# Designing a minibinder for a bacterial phosphocarrier protein

The target is a bacterial phosphocarrier protein: MTEKVTRQLKIVNEKGLHARAAAKLVEVVEGFDATAEVSHNGQSASGDSIMGLLMLAAAKGSTIDVEIAGSDAEPLADAMAALVADRFGEDM

The starting binder is this minibinder: MSRIEELARMLAILILFMLENGIDPDVAKRIVEKLIEDLDDEDKDVIKDAVETVVKFYPRQKRRRRRRRRRRRR

The two are predicted to dock like this:
């Protein structure tokens, strides 16, 4: 049975899931042996697709749902949560 | 999201679409530069940052998709 990890992550940076944020999220996902599906307002995207992530239009204050699977699912979930909480490395 | 950040997001998506369809990255950037030429410099900088981000990132995405296809087809 393949375990899946789910998280709800609140967007806290001013620009939301914009181009730099999406690129950083993809880089984090690529660093683990796991896959992520990111959802917002009934739309979903693969965590390795910068275009898909941009299409979600997740703004500050919104919540994205992440479903993660694979041998590195838990550390990827932790890394994604840390990145989002760190404002994707932005000062605001 | 501010209005200019929303426009930057949409133009970044447009650029990715153009690259996906074989348009040269320099041509794609010039098209977007023409579309925004009447904006003030601060707004242009926001858009240019988004554009450069995805243009730089796109070859990485293309290379990664090729590796995944080879693994599946073996």
């Amino acid at each position: 049975m393949t375990e899946k990890v789910t998280r709800q992550l609140k967007i806290v940076n001013e620009k939301g899931l914009h181009a730099r944020a999406a690129a950083k999220l993809v880089e984090v996902v690529e660093g683990f042996d796991a896959t992520a599906e990111v959802s917002h307002n009934g739309q979903s995207a693969s965590g390795d697709s910068i275009m898909g992530l941009l299409m979600l239009a997740a703004a500050k204050g919104s919540t994205i749902d992440v479903e993660i699977a694979g041998s590195d699912a838990e550390p990827l979930a932790d890394a994604m949560a840390a990145l989002v909480a760190d404002r994707f490395g932005e000062d605001m | 999201m501010s209005r200019i950040e929303e426009l930057a997001r949409m133009l970044a998506i447009l650029i990715l679409f153009m690259l996906e369809n074989g348009i040269d990255p320099d041509v794609a950037k010039r098209i977007v530069e023409k579309l925004i030429e009447d904006l003030d410099d601060e707004d242009k900088d926001v858009i240019k940052d988004a554009v450069e981000t995805v243009v730089k990132f796109y070859p990485r995405q293309k290379r990664r998709r090729r590796r995944r296809r080879r693994r599946r087809r073996r």

Every structure and every change in binding described here comes from computation, not from experiment.

## 1. What does R9->Y + A12->V + F57->L + R60->K do to the starting binder?

The candidate scores far below it, and no reliable bound arrangement is predicted. In the starting design, R9 on the binder's helix 1 hydrogen-bonds to the backbone of target L54 and lies against target L54 and A57, while binder A12 only grazes that leucine. On helix 3, binder F57 covers target A23, V26, E27 and I50, and binder R60 forms salt bridges with target E27 and E30.

Leucine offers less surface than phenylalanine, and tyrosine cannot reproduce arginine's flexible, charged reach. Either could hurt, but the mutations cannot be judged separately. The starting design remains the incumbent, the best design so far.

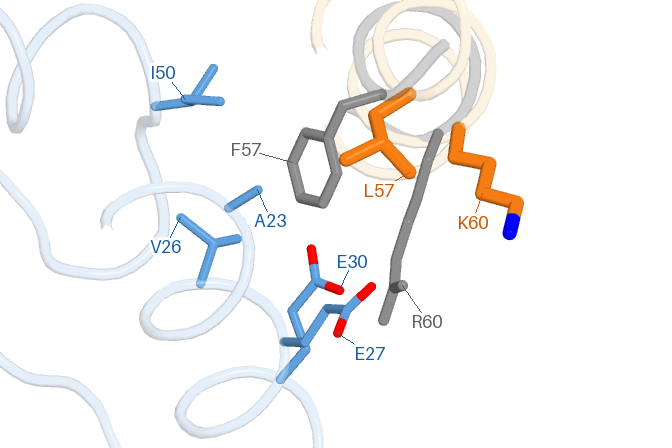
F57->L and R60->K are laid onto the earlier pose near target A23, V26, E27, E30 and I50, with old side chains in gray, new ones in orange and target residues in blue. Here and below, any dashes link polar atoms that lie close in one sampled model; the description keeps to bonds found in a majority of the models.

## 2. How does M1->L + I13->F + L16->R + A50->P fare?

It brings a large predicted loss, with no convincing placement on the target. In the incumbent, I13 and L16 of helix 1 share a hydrophobic patch made of target I50, M51, L54 and M55. Binder M1 and A50 make only glancing contact.

Arginine would bring a charge onto that oily patch, phenylalanine could crowd it, and proline tends to break a helix such as helix 3. Any of these could be responsible, and none is kept.

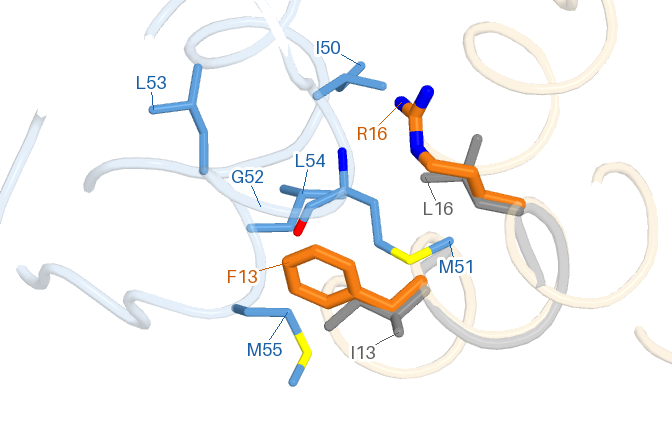
I13->F and L16->R are laid onto the earlier pose beside target I50, M51, L54 and M55.

## 3. What happens with E5->L?

This candidate comes out behind in the prediction. Binder E5, early in helix 1, rests against K15 in a target loop and forms a salt bridge with it. Leucine still touches the lysine but cannot pair with its charge. The likely lesson is that target K15 favors an acidic partner, so the incumbent stays.

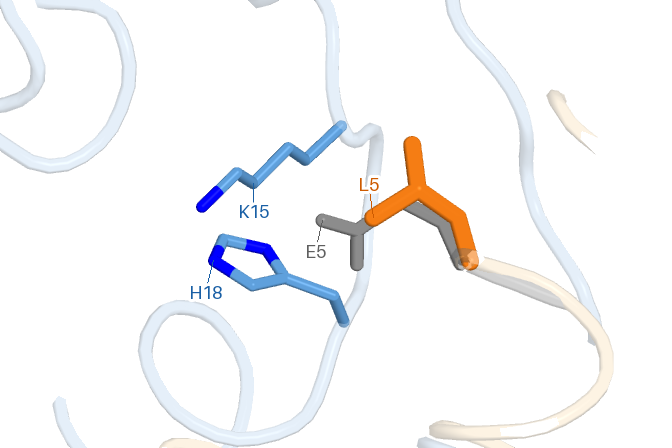
E5->L is shown next to target K15 and H18.

## 4. Where does R9->W + L16->Y + F17->T + T53->Q land?

It scores far below the incumbent and yields no trustworthy complex. Binder R9, with its hydrogen bond to the target backbone, again gives way to an aromatic ring. Binder L16 leaves target I50 and M51 to a bulkier tyrosine, and F17, which just brushes M51, becomes small and polar. On helix 3, the compact T53 that sits against target A19 and R20 grows longer. So much changes that no single cause stands out, and the set is dropped.

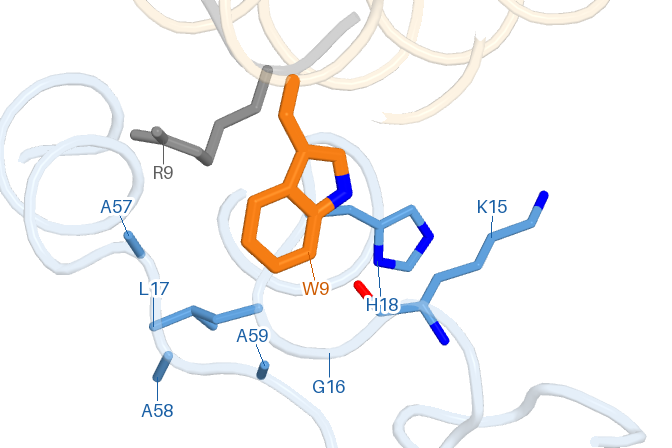
R9->W is laid onto the earlier pose near target K15, L17, H18 and A57.

## 5. What is the effect of F17->I?

The result is a predicted gain. Phenylalanine at this helix 1 position hardly reaches target M51, whereas isoleucine settles against it. The branched aliphatic side chain seems to suit the methionine better than the larger flat ring does, a reminder that shape can matter more than size. The candidate becomes the incumbent.

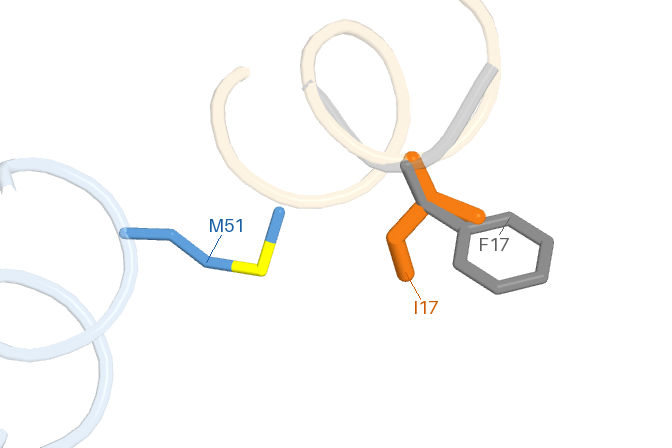
F17->I is shown beside target M51.

## 6. Does D45->A make a difference?

The prediction is essentially level. Neither aspartate nor alanine at this helix 3 position keeps contact with the target. A salt bridge between binder R68 and target D48 appears elsewhere, but it brings no clear advantage, and the mutation is not adopted.

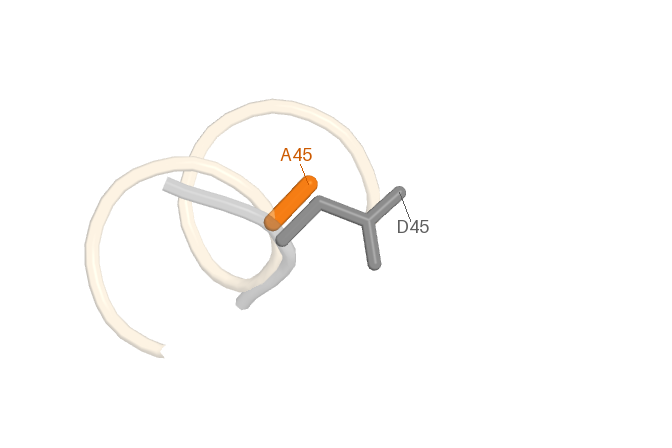
D45->A is shown, with no target residue close enough to draw.

## 7. How does L16->Y compare with the incumbent?

It underperforms in silico by a wide margin. Tyrosine touches target I50 and M51 just as leucine does, and the bridge from binder R68 to target D48 shows up again, so the contacts do not explain the drop. Perhaps a rigid ring with a polar hydroxyl fits this hydrophobic spot poorly. That would agree with candidates 2 and 4, which also put something larger and more polar here. L16 stays.

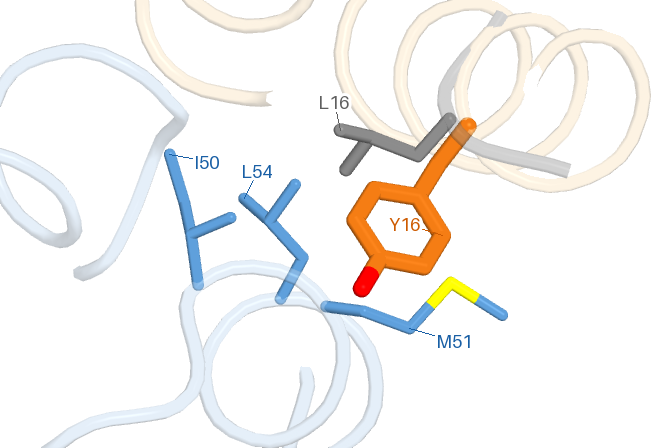
L16->Y is shown against target I50, M51 and L54.

## 8. What follows from D49->Q?

A large predicted loss follows, and the binder no longer has a dependable position on the target. In the incumbent, D49 on helix 3 forms a salt bridge with R20 on a target helix. Glutamine is polar too, but it is longer and uncharged. Since nothing else changes, this charge pair looks like an anchor of the interface, and D49 is retained.

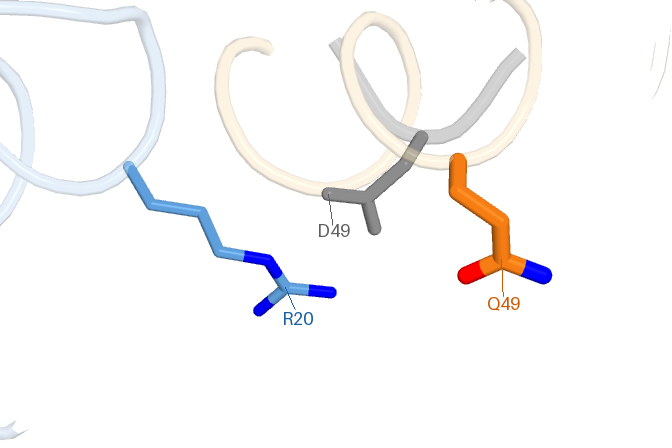
D49->Q is laid onto the earlier pose near target R20.

## 9. What about I47->V?

The candidate scores about even with the incumbent. This helix 3 position has no lasting contact with the target in either form, and the binder appears to tolerate the slightly smaller side chain. The incumbent is unchanged.

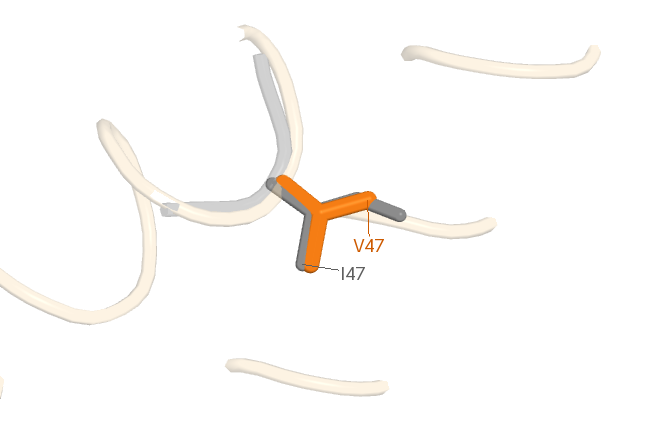
I47->V is shown, with no target residue near enough to appear.

## 10. How does E5->L + I15->V + V46->E + A50->S turn out?

It comes out ahead in the prediction. As in candidate 3, binder L5 touches target K15 but gives up the salt bridge. This time binder position 46 on helix 3, where valine had no steady contact, supplies a glutamate that lies against K15 and pairs with its charge. Binder position 15 stays off the interface, and S50 grazes target A19 as alanine did.

E5->L alone scores below its parent, so the other mutations must more than compensate. Handing the salt bridge to E46 is the most plausible explanation, though V46->E is never tried alone. All four mutations enter the incumbent.

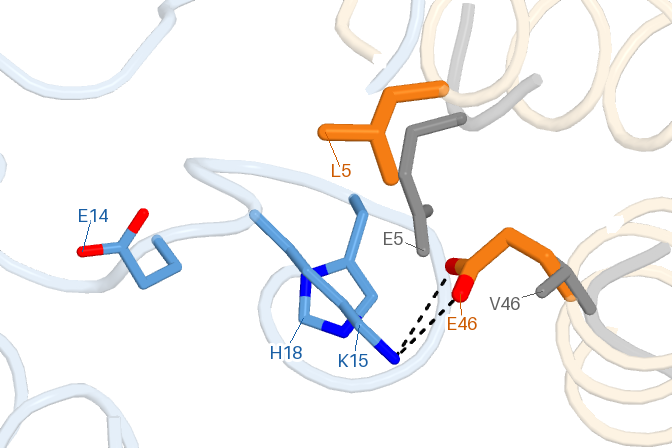
E5->L and V46->E are shown around target E14, K15 and H18.

## 11. What does I13->V + D49->N + T53->V + V54->A yield?

This set scores far below the incumbent. Binder V13 keeps target L54 and M55 and adds M51, and binder V53 meets target A19 and R20 as threonine did. Shrinking binder V54 removes only faint contacts. However, binder N49 loses the salt bridge to target R20, and binder R64 lets go of target E30.

Asparagine is nearly the size of aspartate but neutral. Together with candidate 8, this suggests that the charge at position 49 is what counts, although the other mutations may contribute. None is carried forward.

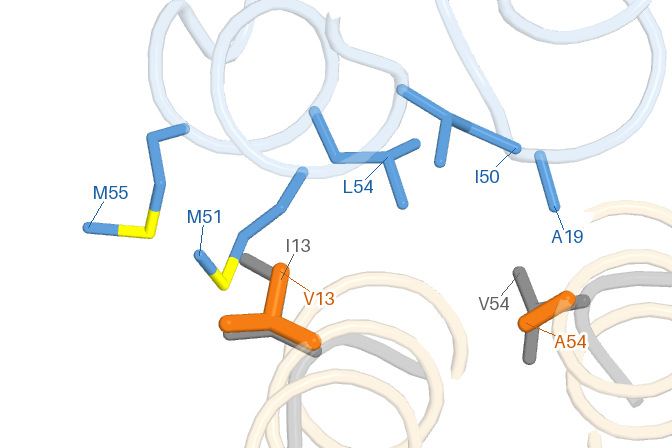
I13->V and V54->A are shown with target A19, I50, M51, L54 and M55.

## 12. Where does I13->M + I17->L + T53->F + Q61->H stand?

It falls far behind in the prediction. Binder M13 touches target M51, L54 and M55, but L17 loosens the contact that isoleucine had with M51. On helix 3, F53 meets target R20 and A23 in place of A19 and R20, and H61 loses glutamine's hydrogen bond to the backbone of target D48.

Binder F57 also parts from target V26, and binder R60 from target E30. The bulky ring at 53 may be displacing helix 3, but this combination cannot establish that. The incumbent holds.

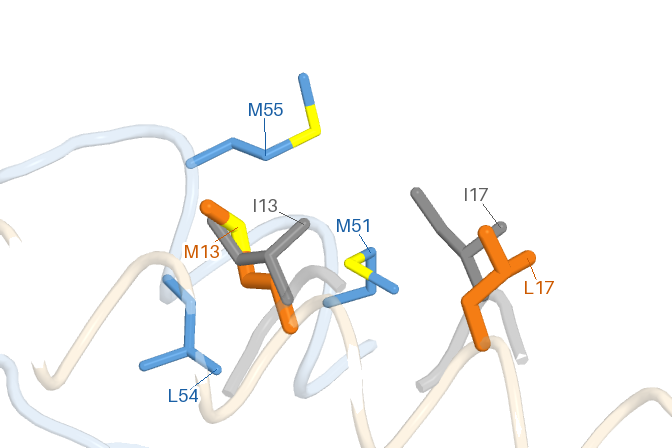
I13->M and I17->L are shown facing target M51, L54 and M55.

## 13. What comes of M18->Q + K56->A + Q61->R + K62->E?

Predicted binding is about the same. Binder positions 18, 56 and 62 make no steady contact before or after. Arginine at 61 drops the hydrogen bond to the backbone of target D48, while binder F57 loses touch with target E27 and binder R64 no longer rests on target E30. These contacts seem dispensable, unless the other mutations offset their loss. The candidate is set aside.

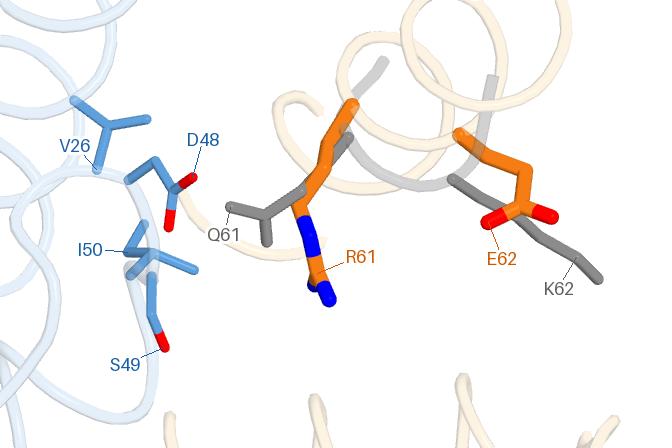
Q61->R and K62->E are shown near target V26, D48, S49 and I50.

## 14. How does E20->M + D38->G + K62->E + R64->E perform?

It outperforms the incumbent in silico. Binder E20 on helix 1 had no steady contact, but methionine there reaches target M51 and extends the hydrophobic face. Binder G38, in a loop, and E62 stay clear of the target.

Binder E64 still lies against target E30 but loses arginine's salt bridge, which would ordinarily be a cost. Meanwhile binder R68 gains hydrogen bonds to the backbone of target F32 and A34, and binder Q61 gives up its bond to target D48. The added cover on M51 and the new backbone bonds could each help, but no mutation is isolated. All four are carried forward.

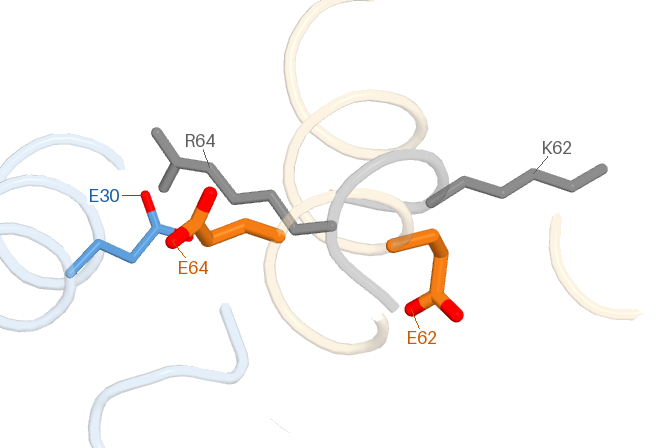
R64->E and K62->E are shown with target E30.

## 15. What is the result of L5->Q + R9->K + F57->Y + R60->E?

The prediction shows a large loss and no credible bound structure. Binder L5, resting on target K15, turns polar. Lysine keeps the charge of binder R9 but may not reproduce its hydrogen bond to target L54. Tyrosine adds a hydroxyl where binder F57 meets a largely nonpolar surface, and glutamate at 60 turns a salt bridge with target E30 into a likely repulsion. The blame cannot be divided, and the incumbent stays.

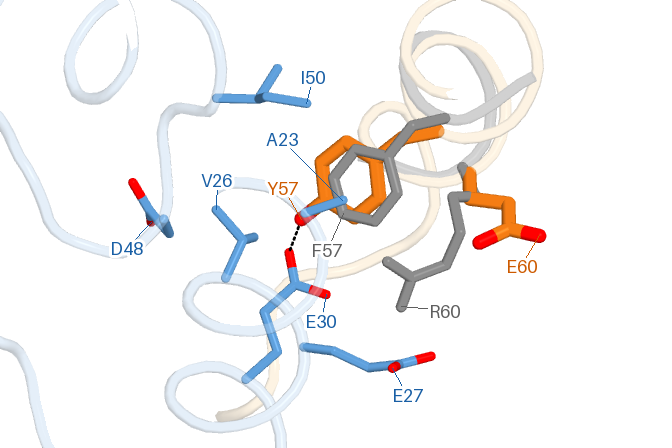
F57->Y and R60->E are laid onto the earlier pose near target A23, V26, E27, E30 and I50.

## 16. How does A12->Y + F57->W + R65->L + R71->K measure up?

It scores far below the incumbent, and its placement on the target is uncertain. Binder A12 only skims target L54, yet there may be no room for a tyrosine. Tryptophan may likewise overfill the site of binder F57. Leucine at 65 cannot keep arginine's salt bridge with target D48, whereas binder R71 has only a passing contact with target D33 to lose. Crowding and the lost charge are both plausible causes, and nothing is kept.

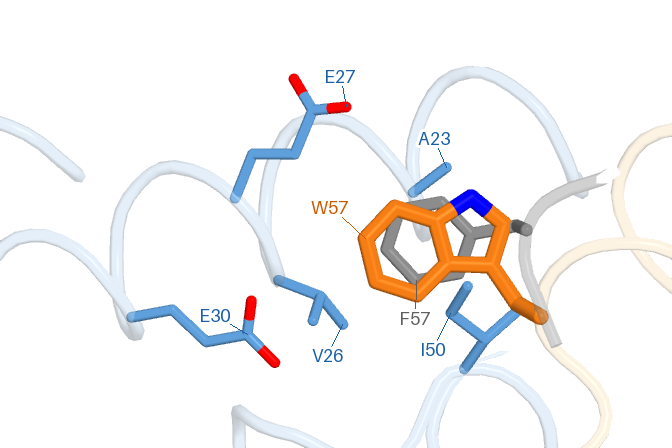
F57->W is laid onto the earlier pose among target A23, V26, E27, E30 and I50.

## 17. What does D49->Q + F57->N + Q61->R + R65->Y bring?

This candidate comes out far behind in the prediction, with no well-defined complex. It removes the binder's charged partners for target R20 and D48 and swaps the ring of F57 for a small polar amide. It also replaces binder Q61, which in this incumbent lies against target S49 and I50 and hydrogen-bonds to the I50 backbone. D49->Q alone produces a large predicted loss in candidate 8, so it could suffice here. The incumbent stands.

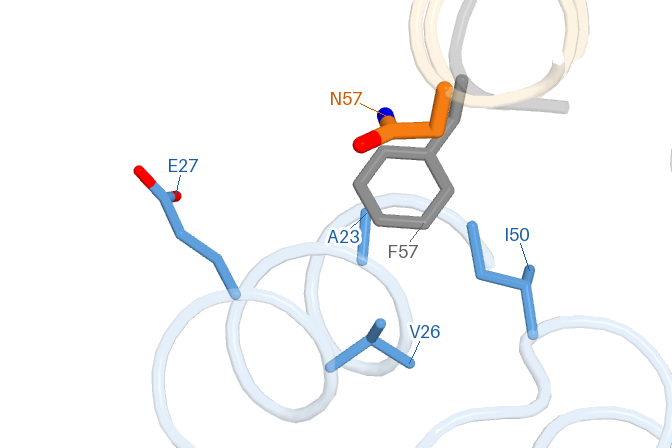
F57->N is laid onto the earlier pose near target A23, V26, E27 and I50.

## The final design and what the target favors

The best design is candidate 14, which also carries the mutations of candidates 5 and 10. It scores far above the starting binder, and its interface is predicted with confidence.

Its sequence is: MSRILELARMLAILVLIMLMNGIDPDVAKRIVEKLIEGLDDEDKDEIKDSVETVVKFYPRQERERRRRRRRRRR

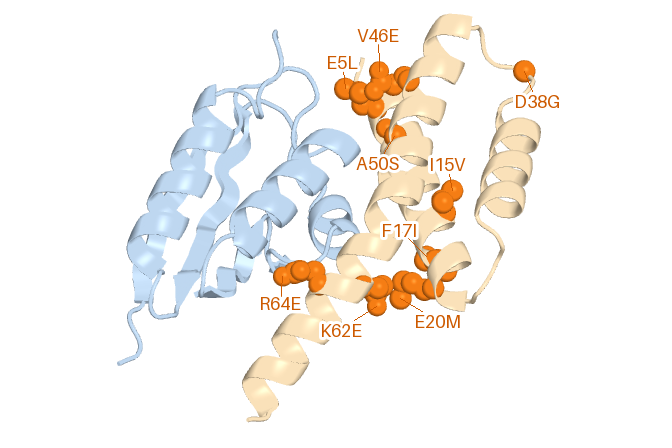
The final complex shows the target in pale blue, the binder in pale orange and the side chains that differ from the start as orange spheres.

The predictions favor a hydrophobic face on helix 1, with binder I13, L16 and M20 covering target I50, M51, L54 and M55. Aliphatic side chains do best here. Leucine scores far above tyrosine at 16, and isoleucine above phenylalanine at 17, although I17 is not among the final model's steady contacts.

They also favor acidic partners for the target's basic residues. Binder D49 opposite target R20 has the strongest support. Target K15 appears to want a glutamate, which can come from binder position 5 or 46.

Binder F57 against target A23, V26, E27 and I50, and binder R9 at the backbone of target L54, look worth keeping. Every candidate that replaces either suffers a large predicted loss, though always alongside other mutations. The rest of helix 3 contributes a compact T53 on target A19, Q61 at target I50, and arginines at 60, 65 and 68 that reach target E30, D48 and the backbone of F32 and A34, respectively.

Above all, the predictions argue against neutralizing binder position 49, putting bulky polar residues at 16, or leaving target K15 without an acidic partner. Mild changes away from the interface, as at binder positions 45 and 47, make little predicted difference.